# Tuning a nanobody against a PqqD family chaperone

The target is a PqqD family peptide modification chaperone from Acidobacteriota, possibly one domain of a larger protein. The binder is a 122-residue nanobody. Every structure and binding outcome here is computed, not measured.

Target: MTPDSIPQMTPGYRLHPIQDVVLIPEGVLELSGPSRDILLEVDGKRTVREIVHHLAAKYEGADENEMLDDVVALLGRLAERGVLQG

Starting nanobody: QVQLVESGGGLVQAGASLRLSCAASGSVFFLAEIIMGWYRQAPGKQRELVAAIIIGIGVRNYADSVKGRFTISRDRAKNMVYLQMNSLKPEDTAVYYCNFTARLGDRRTESWGQGTQVTVSS

Backbone model:
Amino acid sequence: MTPDSIPQMTPGYRLHPIQDVVLIPEGVLELSGPSRDILLEVDGKRTVREIVHHLAAKYEGADENEMLDDVVALLGRLAERGVLQG
Amino acid sequence: QVQLVESGGGLVQAGASLRLSCAASGSVFFLAEIIMGWYRQAPGKQRELVAAIIIGIGVRNYADSVKGRFTISRDRAKNMVYLQMNSLKPEDTAVYYCNFTARLGDRRTESWGQGTQVTVSS
């Protein structure tokens, strides 16, 4: 996963519309805090950099470059677990 | 469990700078909300938040008494969190503690360092 990657949810995986979980074939994968907000922006169309630019505008005091590093790392871990592709 | 090791405290003159370091190691809940930060406790006072950072989005929060003087930062590769303390005042004298908090749903874990003394003389 890099700043120029275009992440997409793996088919069969969906963020629950209300609860802080990802729906997976085996049940649910819990998440809390920023992980949900970040995953909500994953659409198979925007790059990680574009997603982070949007998110940084939502949070007062966010450092966009630091957020980019954190989001790349998070999305990379999700991709390693098969939750995302891109 | 996350283990925290602080360093960088000491005795300095008013107006000086110090940098505190906190090394984190161990395992955490996947996709948890993670907040790391610094608290301080002066003799006879309650422990108070000094600075915190929400991991993942980089949002920082500071106590009013340190805004503009203290900066929290991190090095992801080294699992380090730092507190840069500039323009130190005698009232900054306290034991400083690193804190790690993780939340996943209703589950919460919290870890504290053992503390490092900062003393600012006039």

The site includes the target's L29–S35 stretch, a loop at Y59–D63, and a helical face running from acidic E66 and D70 through hydrophobic L74 and L78 to R81. Numbering is sequential along each chain, with no antibody scheme. Mutations are always in the nanobody, and each variant is compared with the working design, the best one so far.

## 1. E33→D

Per the model, E33→D probably impairs recognition severely. In CDR1, E33 lies against target S32, G33 and P34. Aspartate keeps the charge with less reach, but no reliable complex emerges to show what goes wrong. The starting design stays.

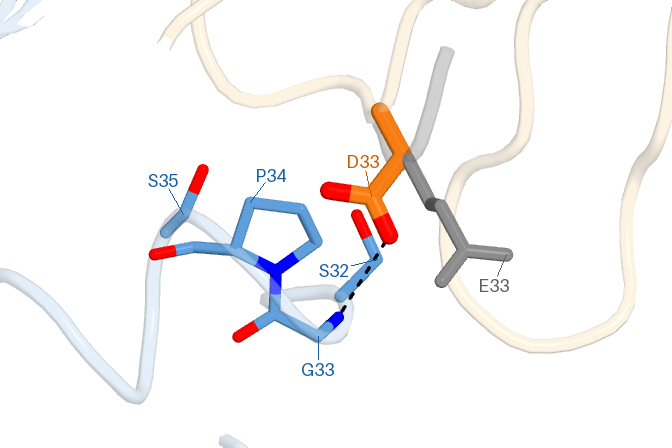
E33→D beside target S32, G33, P34 and S35, with the old side chain gray, the new one orange and the target blue. Throughout, dashed lines are the polar contacts of just the one model drawn; a bond that most other predictions lack is treated as absent in the text.

## 2. G56→A

By the model's reckoning, G56→A gives a much weaker binder and is dropped. The backbone of this CDR2 glycine hydrogen-bonds to target D70. With alanine the binding geometry is uncertain, so the cause remains open.

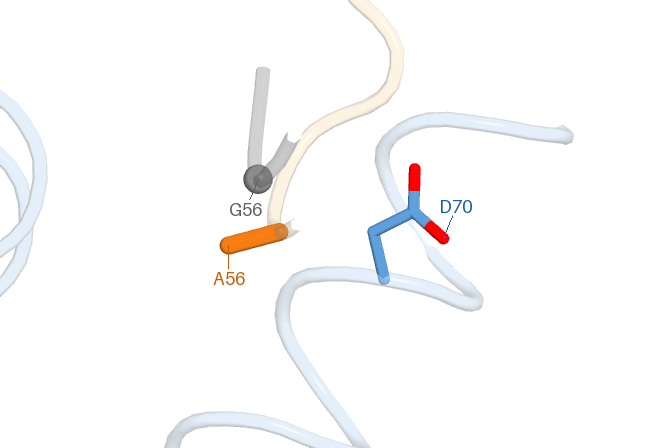
G56→A with target D70.

## 3. I55→Y

The I55→Y variant looks like a far worse binder in the prediction. I55, in CDR2, only grazes target P34 and D70, and those light contacts don't explain why tyrosine leaves no convincing complex. Isoleucine stays.

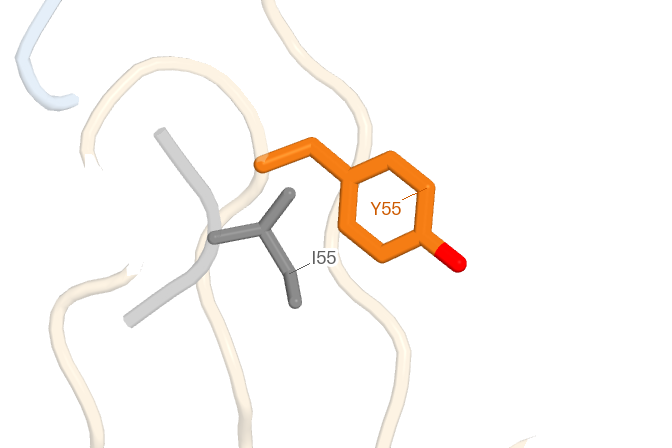
I55→Y, with no target residue close enough to draw.

## 4. G58→A

If G58→A is tested, it is predicted to come out ahead. The CDR2 glycine merely brushes target G61–D63 and E66. Alanine packs against target E66 and M67 and makes a backbone-to-backbone hydrogen bond with D63.

The methyl may help seat the loop, apparently outweighing the contacts that nanobody R76 loses with target D69 and D70. This becomes the working design.

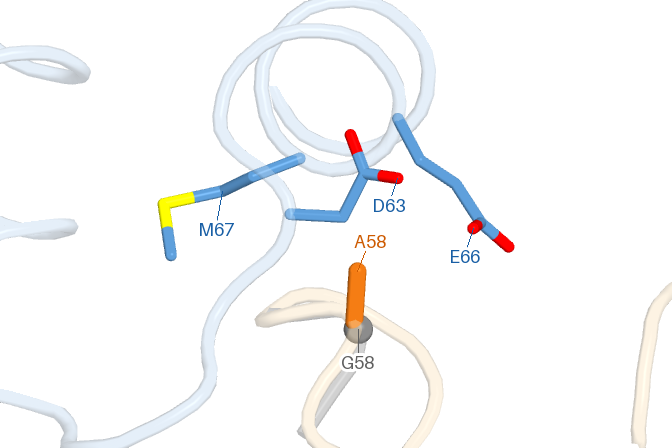
G58→A with target D63, E66 and M67.

## 5. I54→T, G56→L, I57→V

CDR2 receives I54→T, G56→L and I57→V, and the predicted result is badly impaired binding. Beforehand, I54 skims target P34, G56 bonds to D70, and I57 rests on P34, Y59 and M67. The variant has no trustworthy binding mode, and no single mutation can be blamed. None is kept.

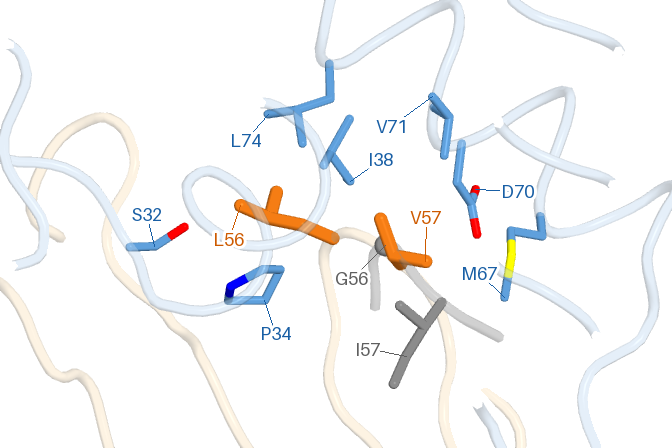
I57→V and G56→L amid target P34, I38, M67, D70 and L74.

## 6. D106→S

Per the model, D106→S probably leaves recognition intact. Neither side chain at this CDR3 position contacts the target consistently, which may be why removing the charge matters little. The working design keeps D106.

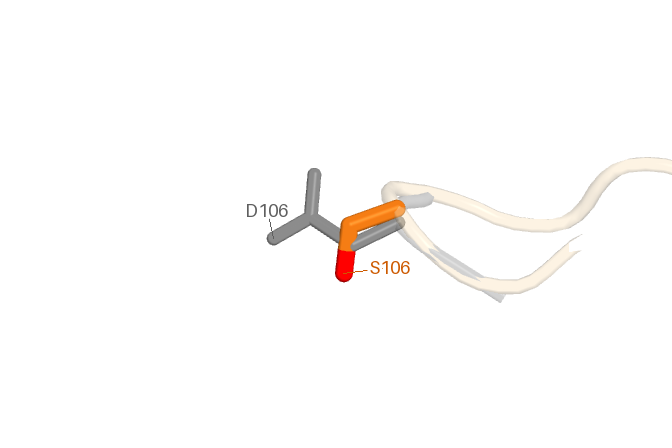
D106→S, with no target residue near enough to show.

## 7. I54→R

By the model's reckoning, I54→R makes a stronger binder. Isoleucine hardly reaches target P34, whereas arginine packs against it. No salt bridge appears, so the benefit plausibly comes from a longer side chain covering the proline ring. R54 joins A58 in the working design.

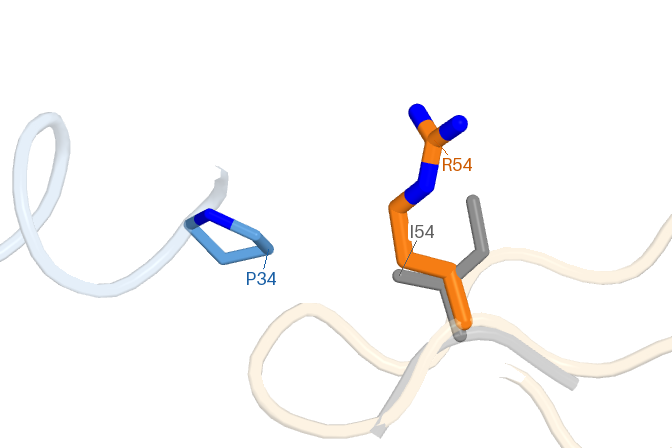
I54→R with target P34.

## 8. F30→I, I57→V, R103→K

With F30→I, I57→V and R103→K, the modelled binder looks worse. In CDR1, F30 spans target L29, R77, L78 and R81, while isoleucine reaches only R77 and L78. V57 retains the partners of I57, and CDR3 position 103 stays peripheral. Nanobody R76 regains contact with target D69.

Losing the broad aromatic ring is a plausible cause, but it isn't isolated. All three are discarded.

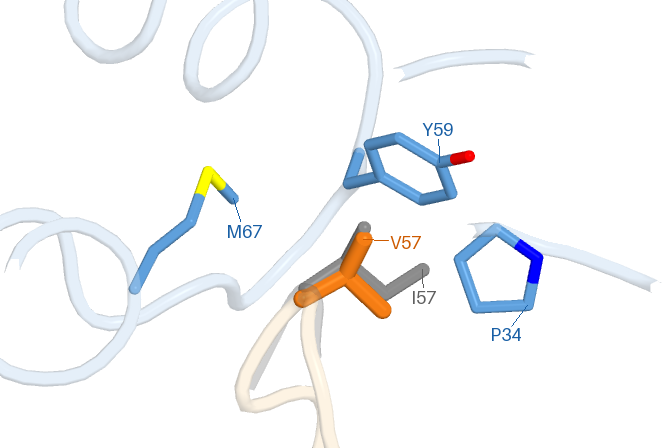
I57→V with target P34, Y59 and M67.

## 9. E33→D, G56→L, A102→E

If E33→D, G56→L and A102→E are tested together, the prediction puts them ahead. L56 keeps the backbone bond to target D70 and adds packing against P34, S35, I38, D70 and L74. D33 touches the same residues as E33, and CDR3 position 102 has no stable contact either way. Nanobody F30 gains target L74, while A58 loses packing with target M67 and R74 with target E66.

Leucine filling a partly hydrophobic space is an attractive explanation, though the credit belongs to the set. Context evidently matters, since E33→D fares badly alone and G56→L does so in variant 5. All three enter the working design.

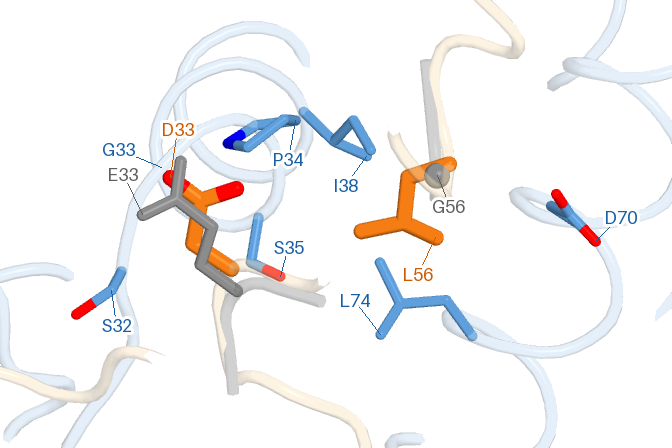
G56→L and E33→D with target S32–S35, I38, D70 and L74.

## 10. A32→V

The nanobody takes A32→V, and a large loss of binding is predicted. This CDR1 alanine lightly touches target S32 and S35; valine grazes only S32. Nanobody L31, D33 and L56 lose target L74, G33 and S35 respectively, though other contacts form, including L56 with target V71.

The branched side chain may push its neighbours out of position. A32 stays.

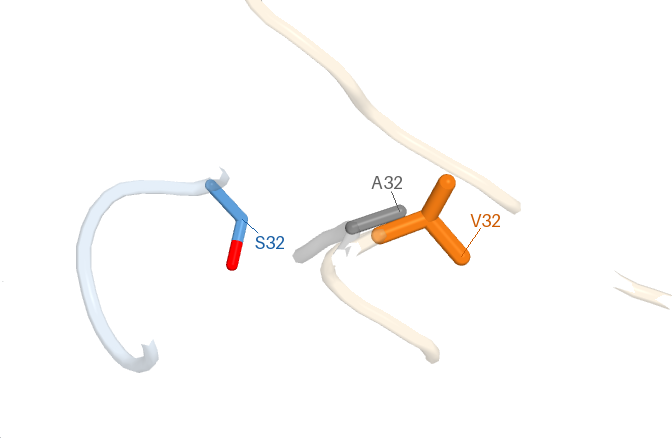
A32→V with target S32.

## 11. R107→H

Per the model, R107→H probably leaves recognition about the same. CDR3's R107 forms a salt bridge with target E30, while histidine makes no lasting contact. That bridge therefore seems dispensable, but with nothing gained, R107 remains.

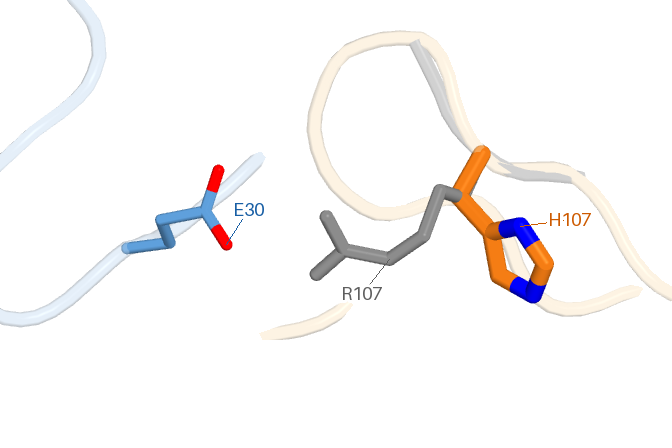
R107→H with target E30.

## 12. L31→F, R54→Y, G105→P

By the model's reckoning, L31→F, R54→Y and G105→P together bind far more weakly. Nanobody L31 sits among target L29, L31, L74 and L78, its backbone bonding to S32 and S35. R54 covers target P34, and the G105 backbone bonds to target S32.

Phenylalanine could crowd the leucine cluster, and proline lacks a backbone NH, but without a dependable structure these are guesses. The set is dropped.

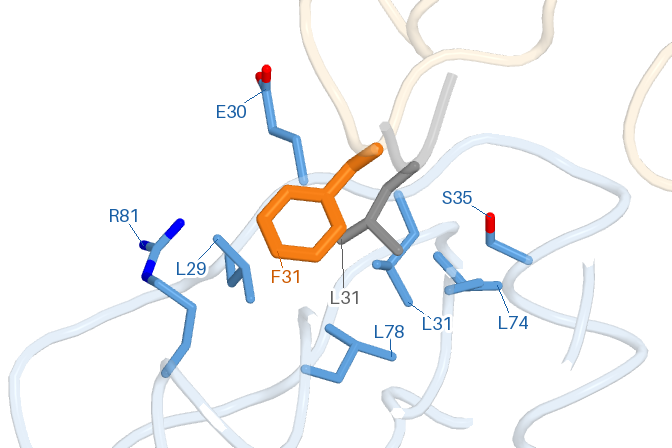
L31→F among target L29, L31, S35, L74 and L78.

## 13. R103→K

The R103→K variant looks like neither a better nor a worse binder in the model. Arginine brushes target S32 and G33, and lysine just S32. This hints that the other mutations drive the loss in variant 8, although the background differs. R103 stays.

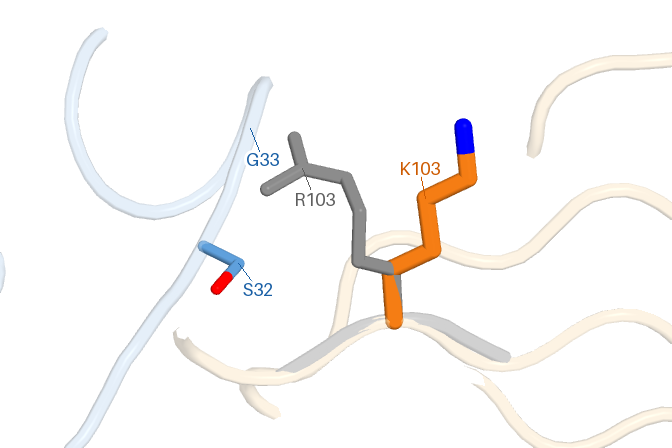
R103→K with target S32 and G33.

## 14. V28→I

If V28→I is tested, it is expected to come out level. Neither residue at this CDR1 position engages the target steadily, so the extra carbon seems to have little to do. V28 is retained.

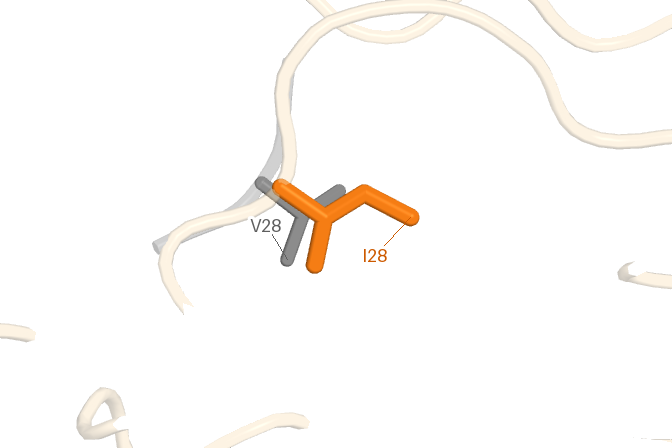
V28→I, with no target residue within drawing range.

## 15. D33→T

The change is D33→T, and the computed effect is weaker binding. Aspartate packs along target S32, G33 and P34, whereas threonine hydrogen-bonds to S32. Nanobody L31, R54 and L56 lose target L74, P34 and S35 respectively, while L56 gains target V71 and R74 regains packing with target E66.

The new hydrogen bonding apparently doesn't repay the disturbed packing. D33 stays.

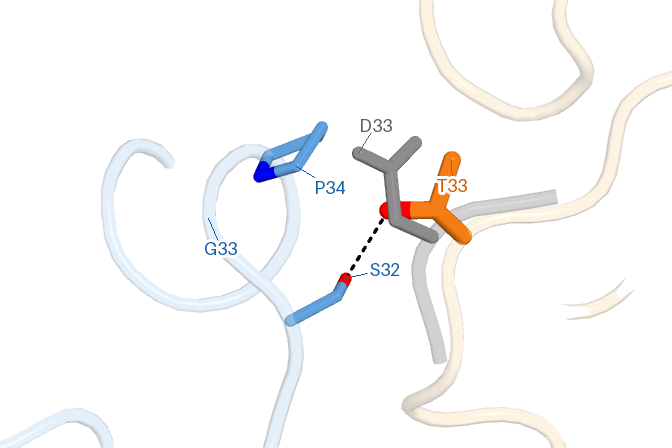
D33→T with target S32, G33 and P34.

## 16. F30→I, R60→P, R103→Y

Per the model, combining F30→I, R60→P and R103→Y probably impairs recognition greatly. F30 covers target L74, R77, L78 and R81, CDR2's R60 pairs with target E66, and R103 is marginal. Proline cannot keep that salt bridge, but no credible complex emerges and the mutations can't be separated. None is adopted.

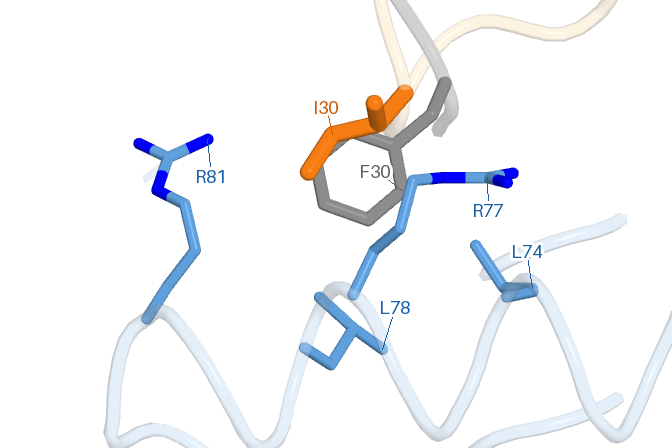
F30→I with target L74, R77, L78 and R81.

## The final design

The best overall is variant 9, carrying E33→D, I54→R, G56→L, G58→A and A102→E. It is predicted to bind far better than the start, with a confidently modelled interface.

Final nanobody: QVQLVESGGGLVQAGASLRLSCAASGSVFFLADIIMGWYRQAPGKQRELVAAIRILIAVRNYADSVKGRFTISRDRAKNMVYLQMNSLKPEDTAVYYCNFTERLGDRRTESWGQGTQVTVSS

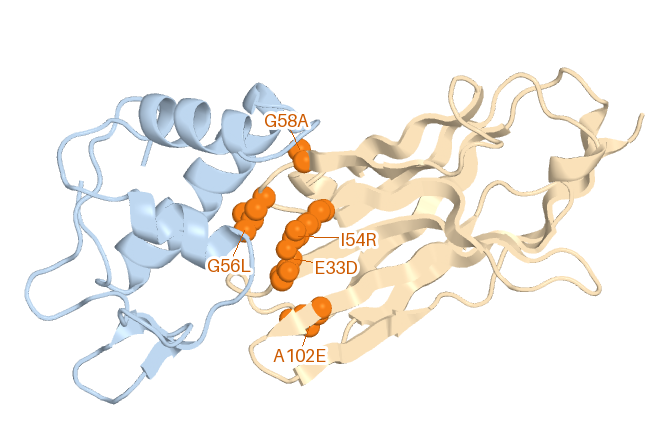
The final complex, with the target pale blue, the nanobody pale orange and side chains that differ from the start as orange spheres.

## What this target wants

The predictions favor hydrophobic coverage: nanobody F30 and L31 over target L74 and L78, L56 between target P34 and L74, and I57 against target P34, Y59 and M67. Around the target's S32–P34 turn, they favor small A32, a long arginine at 54 and, in this final context, aspartate at 33.

Backbone hydrogen bonds from nanobody L31, L56, A58 and G105 help position the loops. Nanobody R60 and framework R74 and R76 complement target E66 and D70, though none is mutated alone. Nanobody positions 28, 103, 106 and 107 tolerate the modest single swaps tried.

The model argues against valine at nanobody position 32, threonine at 33, tyrosine at 55 and alanine at 56. F30→I and the prolines at 60 and 105 are suspect, but appear only in combinations.